Interviewer: What is the target, and where is the site?

Designer: It is the UPF0235 protein E3J66_05750. Our nanobody sits against a patch of strands, helix and loops that includes both ends of the target chain. No binder here has been made or tested, so structures and binding effects alike are predictions.

Interviewer: The target sequence is: MKIEVKVKPNSKTEEVSQEGDSLMVKVKQPPKEGRANQAVIRLLAQHFGVPQSQVTILSGLRNKNKIIEVLER

The starting nanobody is: QLQLVESGGGLVQAGGSMRLSCAASRNVKNFLMGWHRQAPGKQRELVAKILIGFAEYADSVKGRFTISRDNTKNTVYLQMNSLKVEDTAVYYCAATDYPTRERYWGQGTQVTVSS

Folding the sequences together gives this model.
């Protein structure tokens, strides 16, 4: 299943929250060298209760709006 | 456990519109919710699914059907427009729990599209 998320890097807190029809992911890491991306994968995996291997960033690796795939199986 | 109850089915003329509802017995905001259908003599097929506010559709219904949800009512909807005789089926609501992969089904609601 594919979803779009908004990422806020350099946050004081880690958070996954639904705002209307959107999902926001706050990470503490800077948006450099995939550090924020790794934290996004970890937090989304925790949010959906799945292994990190089942969460993939399909697009938006270098921007705040990312397309994420959460595997169904 | 989770119970799903569909409503809104019935008889409609081709080209018409119909809205199905699926009421869940508890909060399903993190579930993968979906609509499936089974026509006589055919296998059950996915029609639409939604995770959070993001939807995916079978090719046969794209542009005609819209899945949506209202988490305050624990309810998922299927708006069906430009209905065709080929859309005639029993429509089932489904919910998938991501951590356990358990799937829950409603009893179904009949949709009949007449020409």
């Amino acid at each position: 299943m594919k979803i779009e998320v908004k990422v806020k890097p350099n946050s004081k807190t880690e958070e996954v929250s639904q705002e209307g029809d959107s999902l926001m992911v706050k990470v503490k890491q800077p948006p450099k060298e995939g550090r924020a991306n790794q934290a996004v994968i970890r937090l989304l995996a925790q949010h959906f209760g799945v292994p990190q291997s089942q969460v993939t960033i399909l697009s938006g690796l270098r921007n705040k709006n990312k397309i994420i795939e959460v595997l169904e199986r | 456990q989770l119970q799903l109850v569909e409503s809104g089915g019935g008889l409609v003329q081709a080209g018409g519109s119909m809205r199905l509802s699926c009421a869940a017995s508890r909060n399903v905001k993190n579930f993968l919710m979906g609509w499936h259908r089974q026509a006589p003599g055919k296998q059950r097929e996915l029609v639409a699914k939604i995770l959070i506010g993001f939807a995916e559709y079978a090719d046969s219904v794209k542009g005609r059907f819209t899945i949506s949800r209202d988490n305050t009512k624990n309810t998922v909807y299927l708006q069906m427009n430009s209905l065709k005789v080929e859309d005639t089926a029993v429509y089932y609501c489904a919910a998938t729990d991501y951590p356990t992969r358990e799937r829950y089904w409603g009893q179904g609601t009949q949709v009949t599209v007449s020409s």

Numbering is sequential along each chain, with no antibody scheme. Would L51I strengthen the binder's grip?

Designer: No, the predicted grip weakens. In CDR2, L51 rests against target M1, I3 and F48, and the variant has no reliable pose. Isoleucine branches nearer the backbone, which may fit this hydrophobic patch poorly.

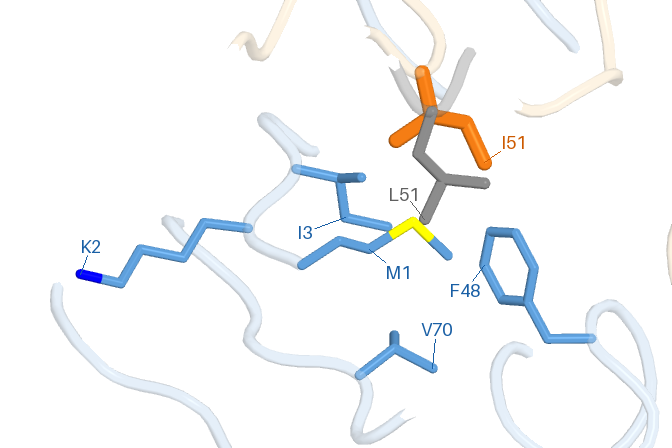
L51I near target M1, I3 and F48, with the old side chain gray, the new one orange and target residues blue. These views use one predicted model apiece and draw its polar contacts as dashes; the text follows the consensus of the predictions, so the two can differ.

Interviewer: Does binding get worse or better with I50V?

Designer: Worse, the prediction says. I50 in CDR2 only grazes target M1, yet with valine the binder's placement is uncertain. So small a contact doesn't explain the loss.

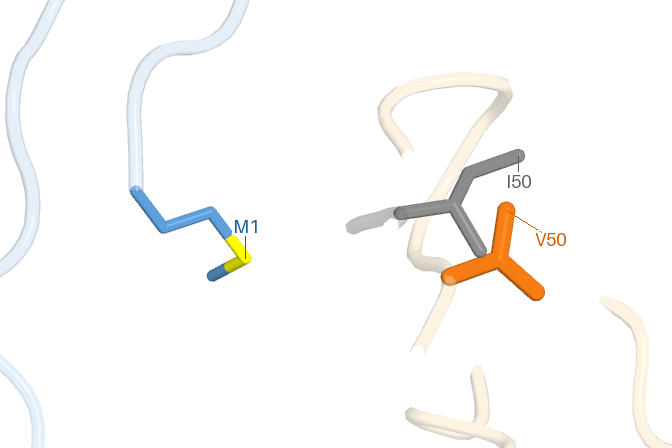
I50V beside target M1.

Interviewer: How does Y98F stack up against the reference, our best design so far?

Designer: Ahead on predicted binding, so it becomes the reference. This CDR3 ring keeps its contacts with target V50 and V70 and adds F48 and E72. Shedding the hydroxyl probably suits these largely nonpolar surroundings.

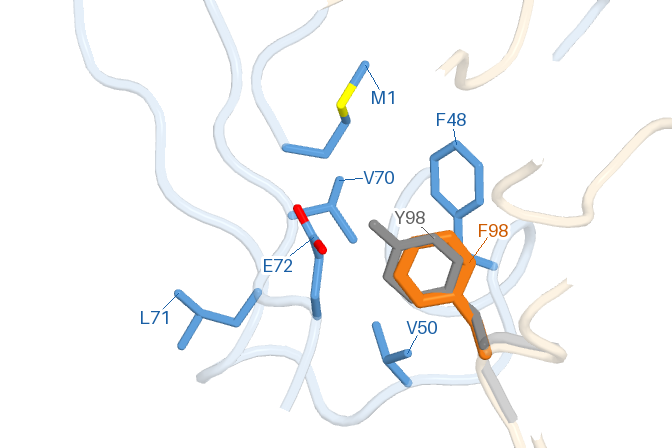
Y98F among target F48, V50, V70 and E72.

Interviewer: G53D: good idea or bad idea?

Designer: Bad idea; computed binding drops sharply, with no dependable pose. G53 in CDR2 brushes target D21, so aspartate may bring two negative charges together.

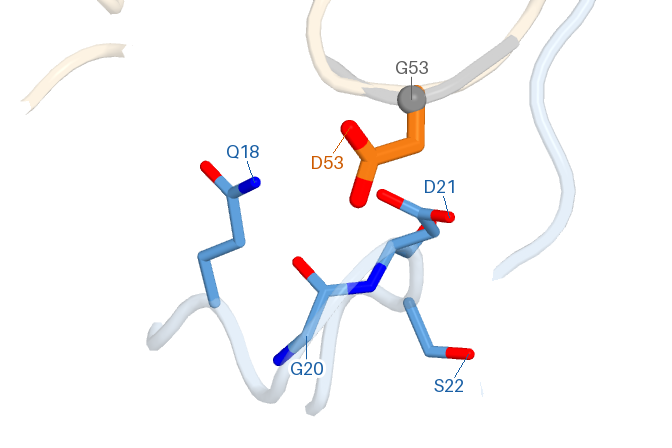
G53D laid onto the reference pose, near target Q18, D21 and S22.

Interviewer: What is your best estimate for P99F: does it strengthen, weaken or preserve binding?

Designer: Weakens it greatly, by this prediction. P99 in CDR3 lies against target G49, and the variant cannot be placed with confidence. Proline's rigidity may shape the loop, and phenylalanine may also crowd it.

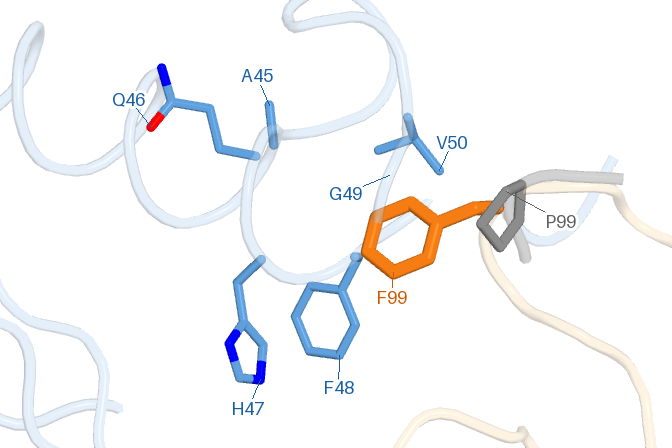
P99F laid onto the reference pose, near target F48, G49 and V50.

Interviewer: Would I50K tighten the grip?

Designer: No, the modelled grip loosens and the pose is uncertain. I50 hardly meets target M1, so the losses with both valine and lysine suggest that it supports CDR2 from within the binder.

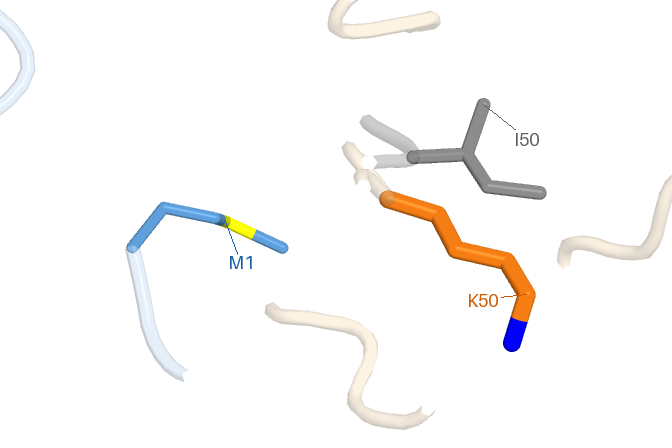
I50K beside target M1.

Interviewer: Is binding worse or better with P99Q?

Designer: Predicted to be much worse. Proline's contact with target G49 gives way to an unsettled pose. A flexible polar residue fares as poorly as an aromatic one, which points to the loss of proline itself.

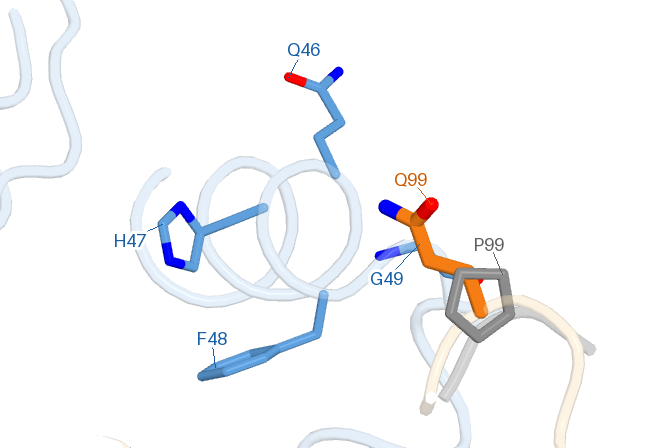
P99Q laid onto the reference pose, near target H47, F48 and G49.

Interviewer: How does I52L compare with the reference?

Designer: Roughly level in computed binding, so I52 stays. In CDR2, isoleucine touches target Q18, L23 and F48, while leucine keeps only L23. Binder N30 also loses target H47, and binder R101 its hydrogen bond to the target's E72 backbone. The contacts don't explain why this costs so little.

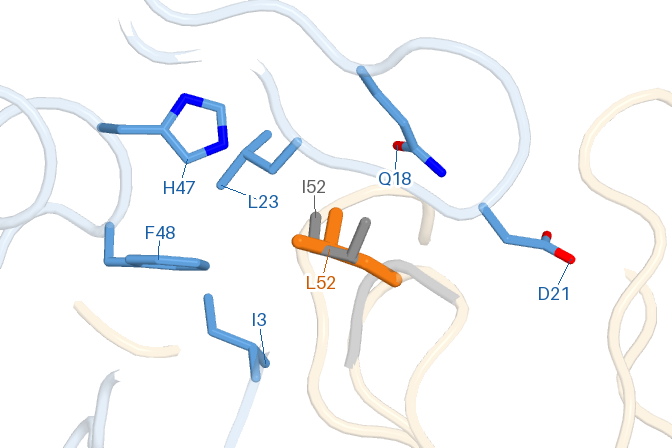
I52L near target Q18, L23 and F48.

Interviewer: And L51I with F98 now in place: good idea or bad?

Designer: Bad; predicted binding falls steeply. Leucine's fit against target M1, I3 and F48 is again replaced by an unreliable pose. The two side chains are the same size, so shape seems to matter.

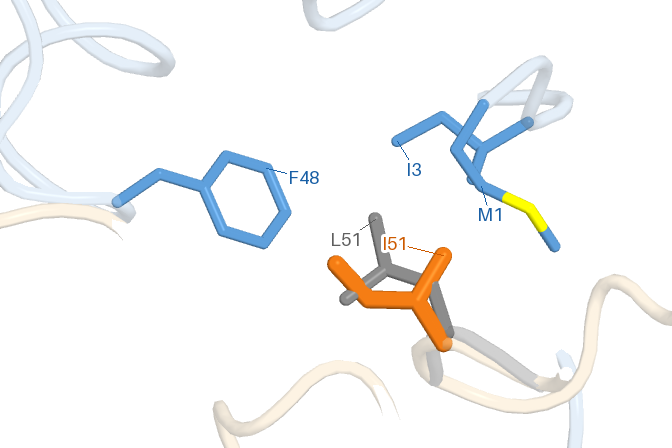
L51I laid onto the reference pose, near target M1, I3 and F48.

Interviewer: Do you expect K49N to strengthen, weaken or preserve binding?

Designer: I expect it to weaken binding severely. K49 in CDR2 leans on target M1 and forms a salt bridge with E72, whereas the variant has no clear placement. Asparagine is neutral and probably too short to reach that carboxylate.

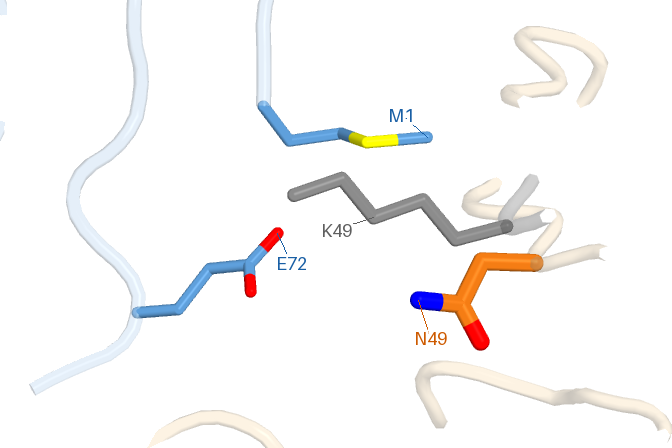
K49N near target M1 and E72.

Interviewer: Would T96Y strengthen the hold on the target?

Designer: Yes, predicted binding is far stronger, and this becomes the reference. T96 in CDR3 has no lasting target contact, but tyrosine reaches target E72 and hydrogen-bonds to the backbone of R73. Binder R103 gains a salt bridge with target E72, and binder L51 reaches target V70. These gains apparently outweigh binder R101's lost hydrogen bonds to target Q54 and the E72 backbone.

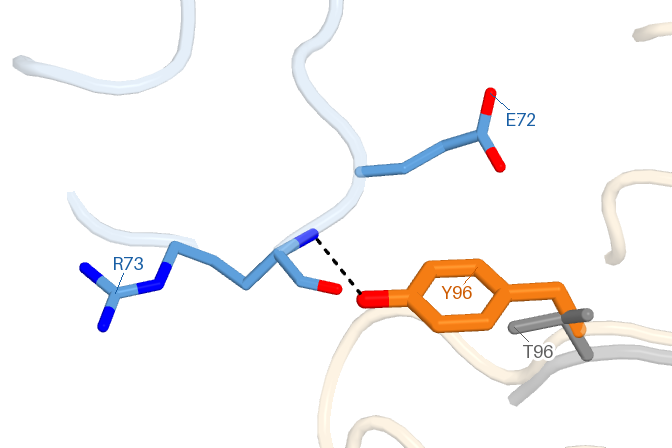
T96Y beside target E72 and R73.

Interviewer: Does L32Y make binding worse or better?

Designer: Far worse, as modelled, with no trustworthy pose. L32 in CDR1 nestles against target M1 and E72, where there may be no room for a tyrosine ring.

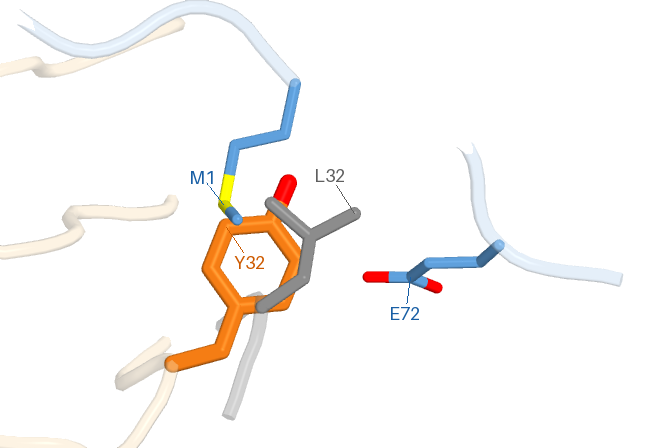
L32Y near target M1 and E72.

Interviewer: Where does F54Q stand against the reference?

Designer: Ahead in predicted binding, and it is carried forward. This CDR2 phenylalanine touches target I3, E4, D21 and S22. Glutamine keeps I3 and E4, gives up S22 and hydrogen-bonds to the D21 backbone, while binder F98 picks up target F48 again. An amide probably suits this polar edge better.

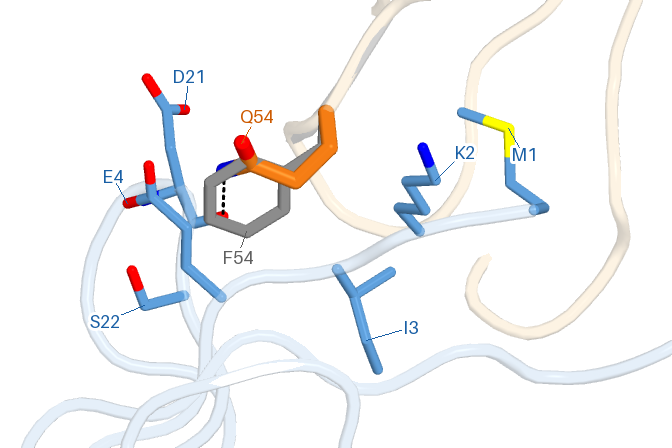
F54Q near target I3, E4, D21 and S22.

Interviewer: Is I52H a good or bad idea?

Designer: Bad; computed affinity drops a long way. Histidine keeps target L23 and F48 but loses Q18. Binder N30 also stops packing against target H47 and F48, and binder F98 against target E72. A flat polar ring may sit awkwardly where aliphatic chains fit.

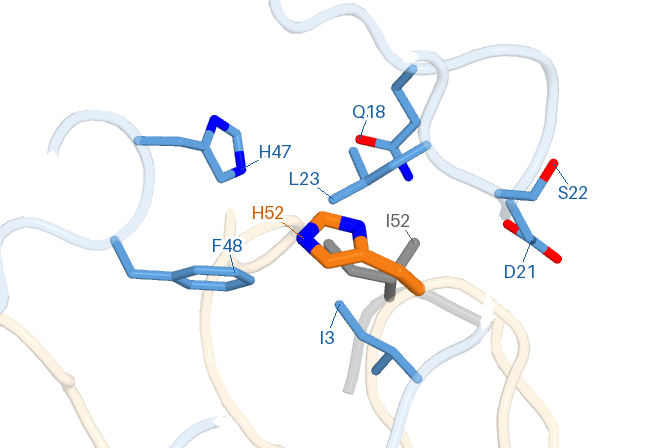
I52H among target Q18, L23, H47 and F48.

Interviewer: What is your estimate for R101E: stronger, weaker or unchanged?

Designer: Much weaker, by this prediction. In the reference, this CDR3 arginine again hydrogen-bonds to target Q54 and lies along R73, but the variant finds no convincing pose. Glutamate is shorter and cannot donate that bond, which may explain the loss.

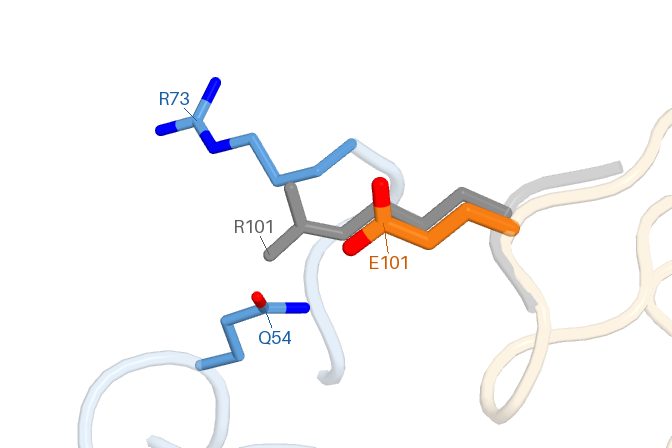
R101E laid onto the reference pose, near target Q54 and R73.

Interviewer: Would A55P improve the grip?

Designer: No, the predicted grip is far weaker. Either residue only skims target M1 from CDR2, but binder N30 and I52 lose target F48, and the binder's Q54 loses target I3. Proline may distort the backbone that positions them.

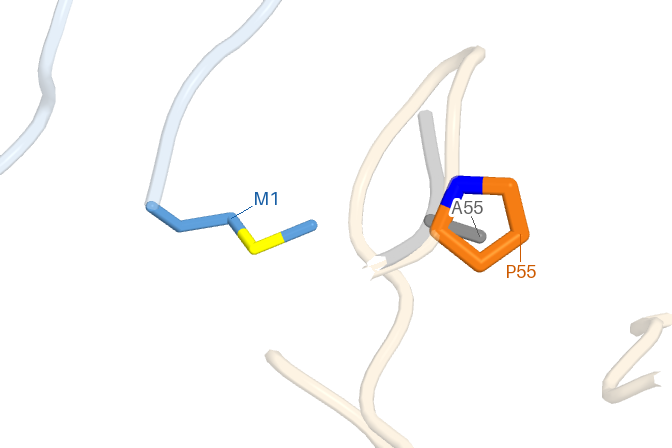
A55P beside target M1.

Interviewer: Is binding worse or better with P99L?

Designer: Worse, as computed. Proline now only brushes target F48 and G49, and leucine sits more firmly against G49. Since closer contact doesn't help, proline's value probably lies in shaping the loop.

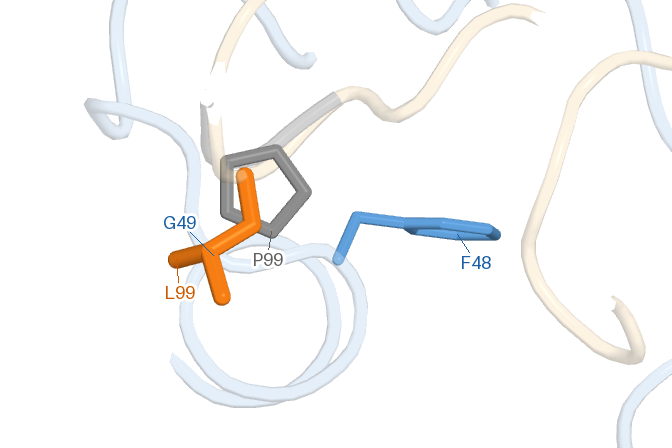
P99L near target F48 and G49.

Interviewer: Which design is best overall?

Designer: The one carrying F54Q/T96Y/Y98F, which has a confidently modelled interface and far better predicted binding than the start. Its sequence is: QLQLVESGGGLVQAGGSMRLSCAASRNVKNFLMGWHRQAPGKQRELVAKILIGQAEYADSVKGRFTISRDNTKNTVYLQMNSLKVEDTAVYYCAAYDFPTRERYWGQGTQVTVSS

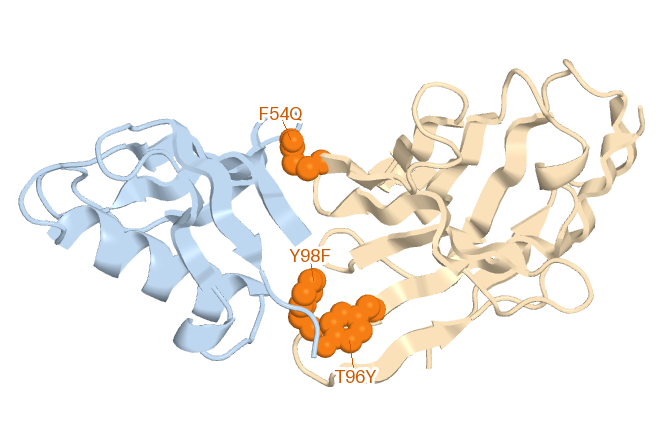
The whole final complex, with the target pale blue, the binder pale orange and the side chains changed from the start as orange spheres.

Interviewer: So what does this target want from a binder?

Designer: The predictions favor a closely fitted hydrophobic center over target M1, I3, F48, V50 and V70. The binder supplies it with leucines at 32 and 51, phenylalanine at 98, and isoleucine or leucine at 52.

Around that center they favor polar groups with enough reach. Binder K49 and R103 pair with target E72, binder Y96 and Q54 hydrogen-bond to the target backbone at R73 and D21, and binder R101 meets target Q54.

They also favor keeping binder I50, G53, A55 and P99, which touch little but may hold the loops in shape. On the binder, they argue against the rings tried at 32 and 52, branching near the backbone at 51, a short neutral residue at 49, acids at 53 and 101, and proline at 55.